Interviewer: The target is Ferrous iron transport protein A from Alphaproteobacteria: MTMDVSLQDMKPGDSARVVGFAKGERDYRQRLLAMGLTPGAEFSVTRVAPMGDPVEITVRNFTLTLRKAEAAILRAKRT

The starting nanobody, numbered sequentially along its chain, is: EVQLQASGGGLVQAGGSLRLSCAASGSFFSIITMAWYRQSPGKERELVAKSYDGSTDYADSVKGRFTISNDAAKNTVDLQMNSLKPEDTAVYYCNALVILQRGRHRSLDDVWGQGTQVTVSS

Predicted starting complex, target first:
Amino acid sequence: MTMDVSLQDMKPGDSARVVGFAKGERDYRQRLLAMGLTPGAEFSVTRVAPMGDPVEITVRNFTLTLRKAEAAILRAKRT
Amino acid sequence: EVQLQASGGGLVQAGGSLRLSCAASGSFFSIITMAWYRQSPGKERELVAKSYDGSTDYADSVKGRFTISNDAAKNTVDLQMNSLKPEDTAVYYCNALVILQRGRHRSLDDVWGQGTQVTVSS
């Protein structure tokens, strides 16, 4: 049982804390960091479109829209 | 919404120089990346230079000859092109990856400018 999960595998209502990013994904890491998804940041999933893209999450007081590729590289620990 | 305006293209002899400029305007929260691409007839669009987070990347074919620079306060990116060759002839496109914000909602958008023709005669 892994403690880390990918945002891609989460459902609406789930909460988690950012722990890191998939290796080799420097460009997508920069995108997520710029949107405020830094290690230690807490978020909750608010919506997942039927095709898994886009994914909407809430971080502090902002809703972020993420594409499937970005969601796939975000590593988190459920809270 | 967000627009990119490119300028500076033209006709120049081999060995010459041109400076391209691209300005971002409109409503956005921030710009993550600004880049220049080019496309020659019959070929796919290729990355020429990219500026992001204090770093720059260049295509091998332009290293040492082209310099990308950005001004975050003005939301502009320039491409200084020196020692131009006929092989550099192409339409050059400005590109930006931006964060949009509408109220409490943020998203990423990939924005392209209109191309500007650069022609290098031998």
């Amino acid at each position: 049982m892994t403690m880390d999960v990918s945002l891609q595998d989460m459902k609406p209502g789930d909460s988690a804390r950012v722990v890191g990013f998939a290796k080799g994904e420097r460009d997508y890491r920069q995108r997520l960091l710029a949107m405020g998804l830094t290690p230690g940041a807490e978020f909750s999933v608010t919506r997942v479109a039927p095709m898994g893209d886009p994914v909407e999450i809430t971080v502090r007081n902002f809703t972020l829209t993420l594409r499937k590729a970005e969601a796939a590289i975000l590593r988190a620990k459920r809270t | 919404e967000v627009q990119l305006q490119a300028s500076g293209g033209g006709l120049v002899q081999a060995g010459g120089s041109l400076r391209l400029s691209c300005a971002a305007s409109g409503s956005f929260f921030s710009i993550i990346t600004m880049a220049w691409y080019r496309q020659s007839p019959g070929k796919e669009r290729e990355l020429v230079a990219k500026s992001y987070d204090g770093s720059t990347d260049y295509a091998d074919s332009v290293k040492g000859r082209f310099t990308i620079s950005n001004d975050a306060a003005k939301n502009t990116v320039d491409l200084q092109m020196n020692s131009l060759k006929p092989e550099d002839t192409a339409v050059y496109y400005c590109n930006a990856l931006v964060i949009l914000q509408r109220g409490r909602h943020r998203s990423l958008d990939d924005v392209w400018g209109q191309g500007t023709q650069v022609t290098v005669s031998s």

Designer: Every structure and outcome here is predicted, and none rests on a binding measurement.

Interviewer: What does S107K do in the binder's CDR3?

Designer: Predicted binding is about the same. The starting design has no reliable placement on the target, and the new lysine only grazes target M35 and T65. The start remains the parent.

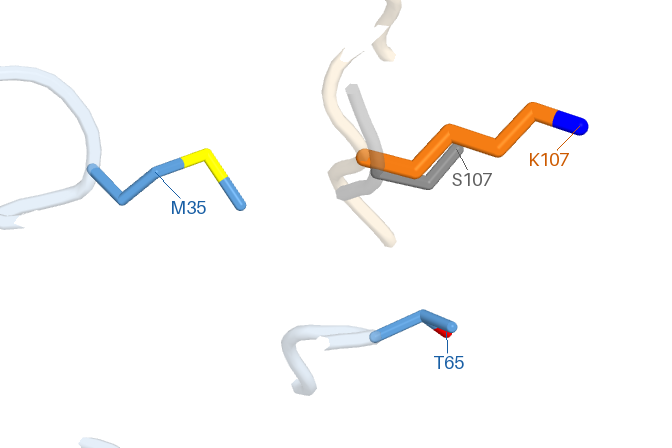
S107K near target M35 and T65, with the old side chain gray, the new one orange and target residues blue. Dashes in these pictures mark polar contacts in a single prediction; the text goes by what most predictions agree on, which may be fewer bonds.

Interviewer: And K50I and D53R in CDR2, with R106G in CDR3?

Designer: Together they are expected to hurt. All three alter charge, but neither parent nor mutant docks convincingly, so contacts offer no explanation.

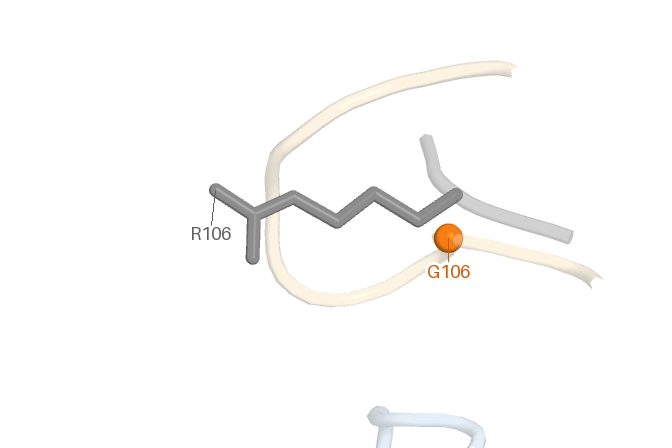
R106G, with the old binder overlaid on the new pose and no target residue near enough to draw.

Interviewer: How about R104N in CDR3?

Designer: It makes no appreciable predicted difference. The pose is uncertain with either side chain, and the parent stays.

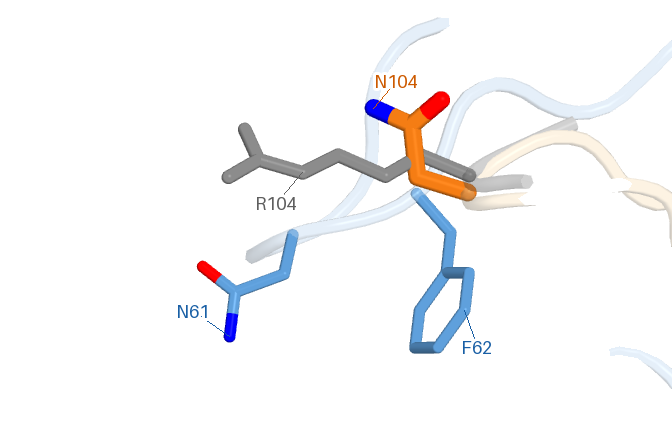
R104N beside target N61 and F62.

Interviewer: What happens with K50D?

Designer: The modelled interface deteriorates. Reversing this charge may be unfavorable, though there is no dependable pose to show why.

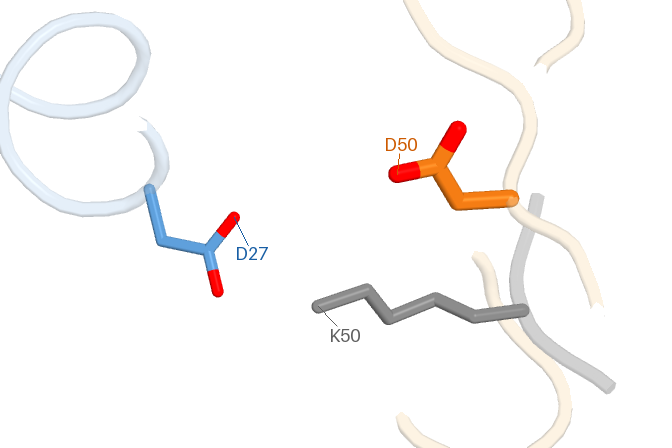
K50D beside target D27.

Interviewer: And R106N?

Designer: That swap is predicted to impair binding. Asparagine is shorter than arginine and neutral, but neither has contacts I can trust here.

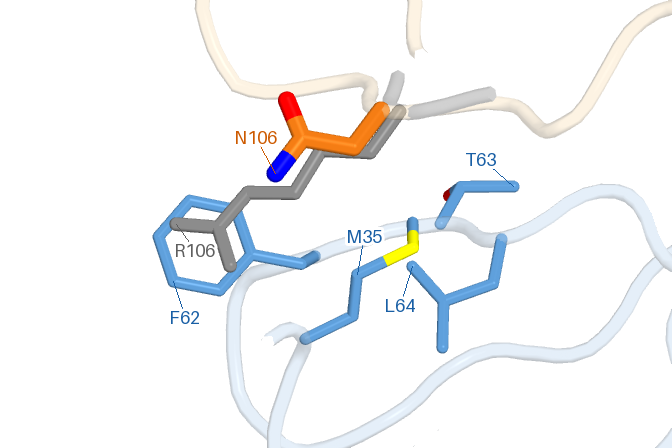
R106N with target M35, F62, T63 and L64.

Interviewer: What about a ring there, R106H?

Designer: Histidine is also expected to hurt. The placement is still unresolved, so the cause is unclear.

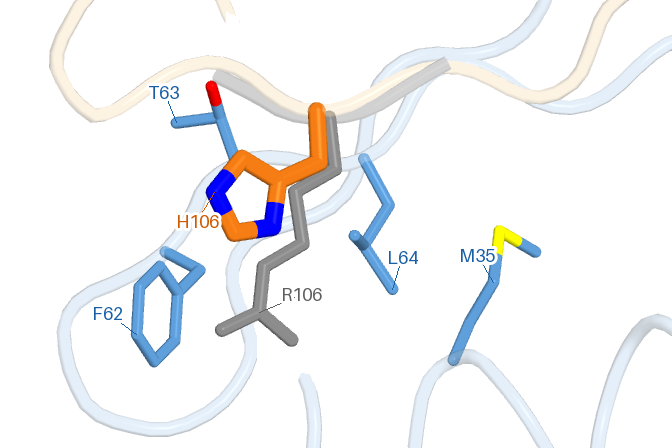
R106H with target M35, F62, T63 and L64.

Interviewer: How does L108Y fare in CDR3?

Designer: The prediction hardly moves. A larger, aromatic side chain leaves the docking unsettled, and the swap is not kept.

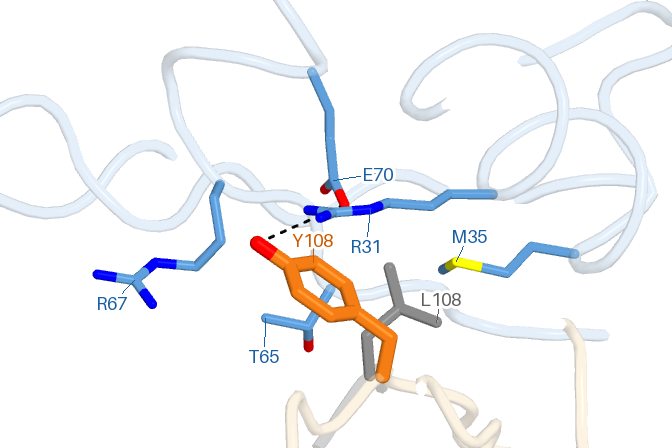
L108Y among target R31, M35, T65, R67 and E70.

Interviewer: What of Y52F and D53T in CDR2, plus Q101R in CDR3?

Designer: The modelled interface deteriorates. The mutant sheds a hydroxyl at 52 and gains net positive charge, but with no credible pose I cannot single out a cause.

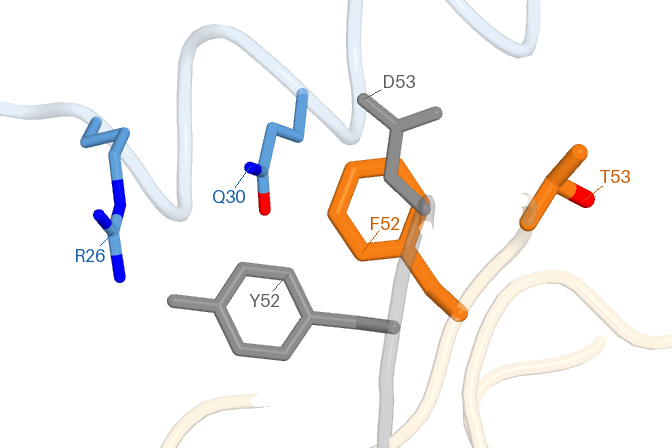
Y52F and D53T near target R26 and Q30.

Interviewer: And R106G alone?

Designer: It is predicted to impair binding, again without interpretable contacts. Since asparagine, histidine and glycine all fall short, I infer that arginine's length or charge matters.

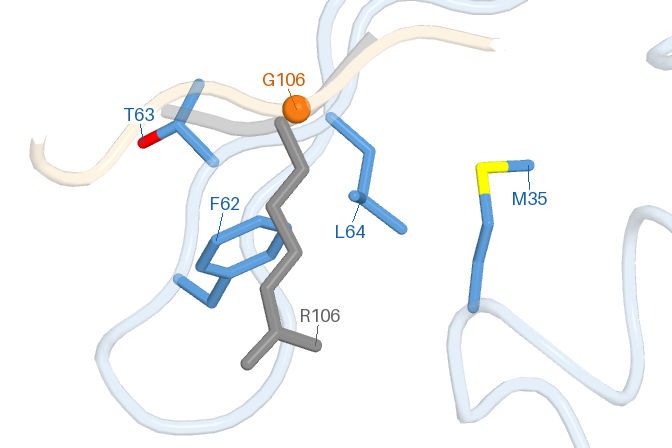
R106G with target M35, F62, T63 and L64.

Interviewer: What does L97I do in CDR3?

Designer: The modelled interface improves greatly, and this mutant becomes the parent. A credible pose emerges, with I97 resting against R31 on a target helix. Isoleucine branches closer to the backbone than leucine, which may steady the loop's base, though that contact alone hardly explains so large a change.

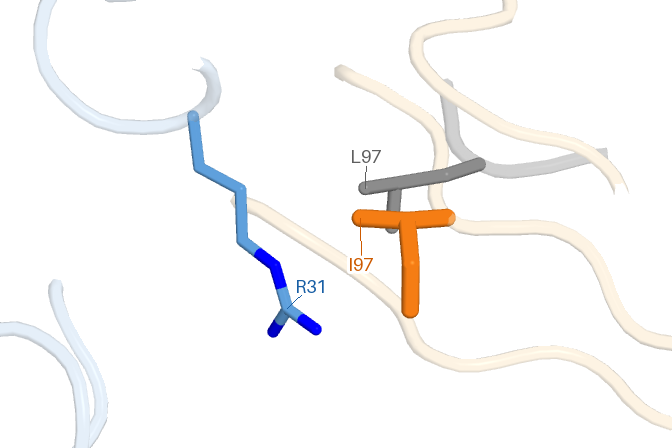
L97I against target R31.

Interviewer: On that parent, what about D53S, R104N and R106Q?

Designer: They are expected to hurt badly, and the pose becomes unreliable again. In the parent, binder D53 touches target Q30. Binder R104 lies against target N61 and F62, hydrogen-bonding to the N61 backbone and pairing main chains with T63. Binder R106 covers target M35, F62 and L64, bonds to the M35 backbone and pairs main chains with T63 and T65. Earlier mutants make me suspect R106Q, but it is not isolated.

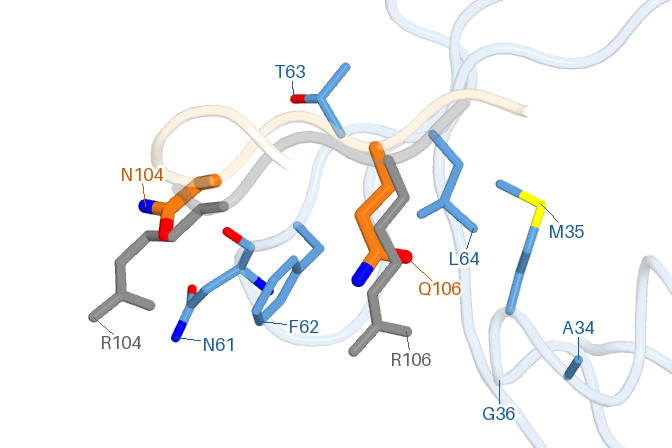
R106Q and R104N near target M35, N61, F62, T63 and L64.

Interviewer: How about I32V in CDR1?

Designer: It is predicted to improve binding and joins the parent. Both side chains sit against target Q30, R31 and A34, so the contacts do not reveal the gain. Valine, one carbon smaller, may fit the helix more comfortably.

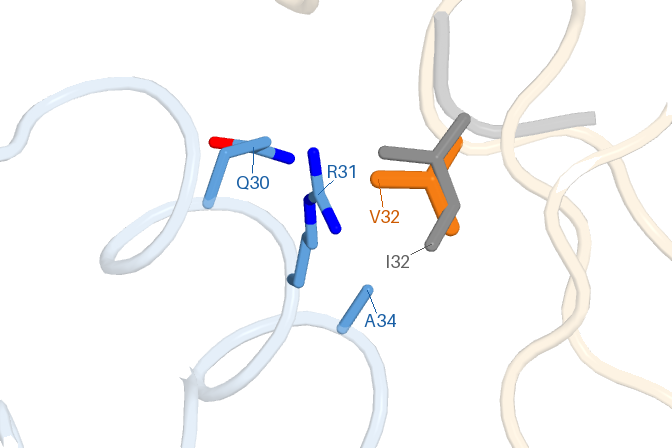
I32V against target Q30, R31 and A34.

Interviewer: And Y52N?

Designer: Expected binding is essentially unchanged, so the parent stands. Tyrosine leans on target R26, whereas asparagine meets Q30, and binder V32 loses its own contact with Q30. The changes may roughly cancel.

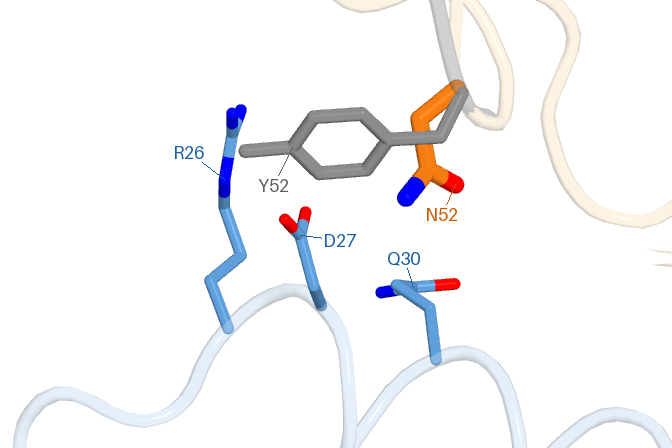
Y52N near target R26, D27 and Q30.

Interviewer: What comes of L108N?

Designer: The modelled interface deteriorates. Leucine nestles among target R31, M35 and E70. Asparagine still touches R31 and M35 and hydrogen-bonds to R31 and E70. Binder D110 also gains a salt bridge to R31, while binder V32 loses touch with it. The new polar bonds probably fail to repay the cost of shedding water and losing leucine's nonpolar surface.

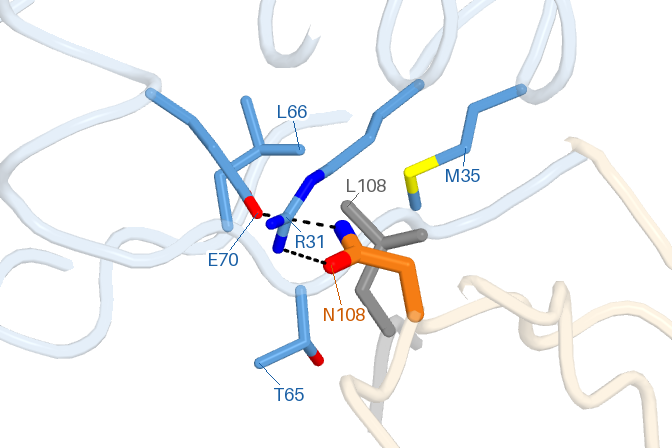
L108N among target R31, M35, T65, L66 and E70.

Interviewer: And S107R?

Designer: It is predicted to be about neutral and is not kept. Serine skims target M35 and T65, while arginine settles against T65. As lysine also made little difference, this side chain seems to matter little.

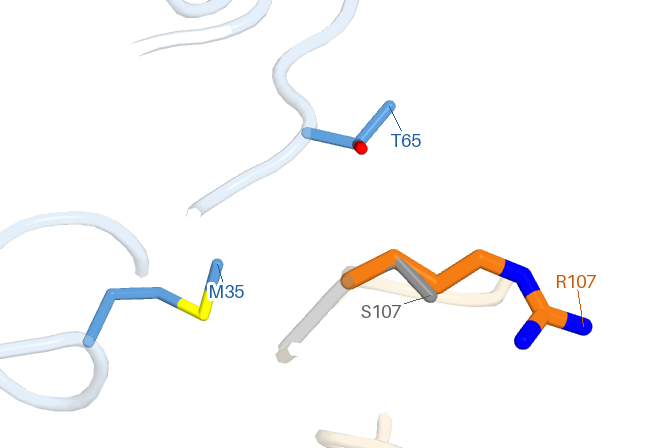
S107R near target M35 and T65.

Interviewer: What about D53G, I97V and R104N together?

Designer: The combination is expected to help, and all three enter the parent. Position 53 still just brushes target Q30, and 97 still meets R31. N104 keeps the contact with target F62 and the main-chain pairing with T63, and adds a hydrogen bond to the N61 backbone that R104 lacks in the I32V parent. Meanwhile, binder R106 loses its bond to the M35 backbone. Smaller side chains may ease the fit, but no single swap can take the credit.

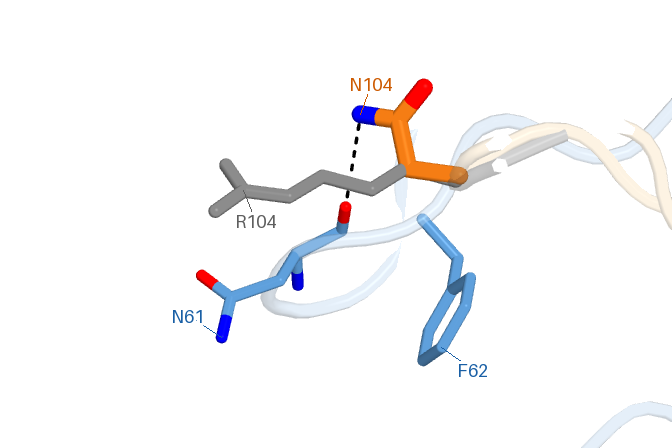
R104N beside target N61 and F62.

Interviewer: How do V32Q, Y52Q and, in CDR3, G103W fare?

Designer: They are predicted to impair binding severely, so the parent is retained. Valine's contact with target Q30, R31 and A34 shrinks to a glancing touch on A34. Y52 lies against target R26 and Q30 and hydrogen-bonds to R26, whereas glutamine meets D27 and bonds to Q30. Position 103 makes no lasting contact either way. Binder D57 loses its salt bridge to R26, although binder R106 regains its M35 backbone bond. A loosened hold on the helix is a plausible cause.

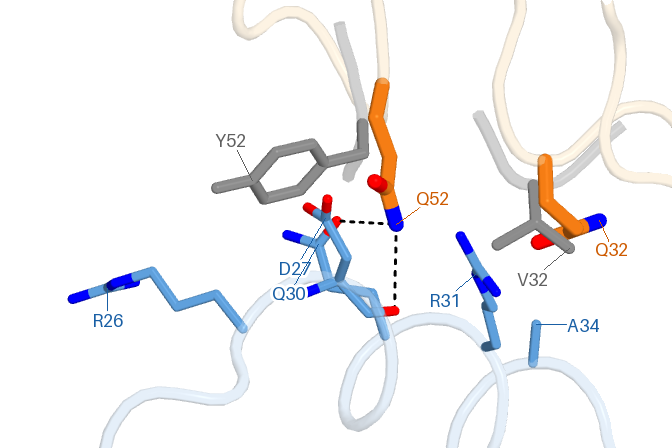
Y52Q and V32Q near target R26, D27, Q30, R31 and A34.

Interviewer: And D57S in CDR2, with S107G and L108P?

Designer: The modelled interface deteriorates sharply. Serine gives up the salt bridge to target R26, glycine at 107 stays marginal, and proline keeps only M35 of leucine's partners. Binder V32 loses target A34, Y52 loses Q30, and R106 no longer lies against M35, despite bonding to its backbone again. Glycine and proline could also disturb the neighboring strand pairing, but the effects cannot be separated.

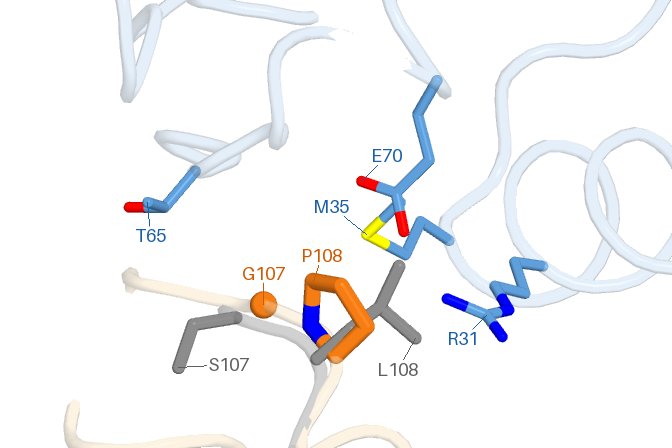
L108P and S107G near target R31, M35, T65 and E70.

Interviewer: Which design is best overall?

Designer: The one carrying I32V, D53G, L97V and R104N relative to the start. Its predicted binding is far better, and its modelled interface is confident. Its sequence is: EVQLQASGGGLVQAGGSLRLSCAASGSFFSIVTMAWYRQSPGKERELVAKSYGGSTDYADSVKGRFTISNDAAKNTVDLQMNSLKPEDTAVYYCNAVVILQRGNHRSLDDVWGQGTQVTVSS

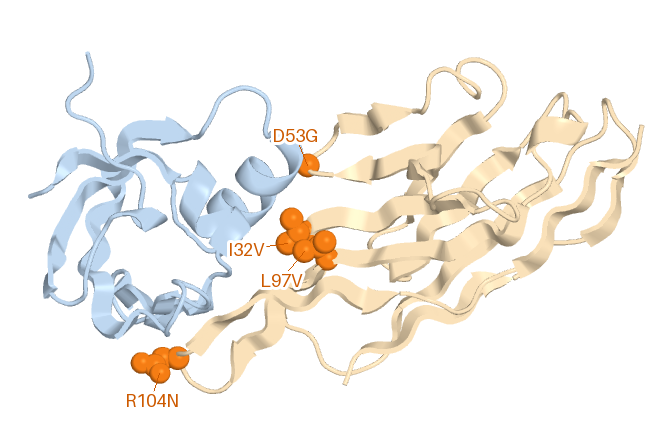
The whole final complex, with the target pale blue, the binder pale orange and side chains that differ from the start as orange spheres.

Interviewer: So what does this target want from a binder?

Designer: The predictions favor gripping a helix and an adjacent strand together. On the helix, they favor compact, branched nonpolar residues: binder V32 against target Q30, R31 and A34, V97 against R31, and I99 against A34 and M35. Binder L108 adds nonpolar bulk among R31, M35 and E70. Complementary charges complete that side, with binder K50 pairing with target D27 and binder D57 with target R26. Binder Y52 also bonds to R26, though asparagine was tolerated there.

Along the strand, they favor a CDR3 that pairs main chains, through binder N104 with target T63 and binder R106 with T63 and T65. Between them, binder H105 touches T63 and hydrogen-bonds to T65. Position 106 appears to need arginine, whose long side chain spans target M35, F62 and L64, while 107 is permissive.

They argue against shortening R106, reversing the charge at 50, or trading L108 for a small polar residue, even one that adds hydrogen bonds. Glutamine at 32 and 52, tryptophan at 103, serine at 57, glycine at 107 and proline at 108 also call for caution, though that evidence comes only from combined swaps.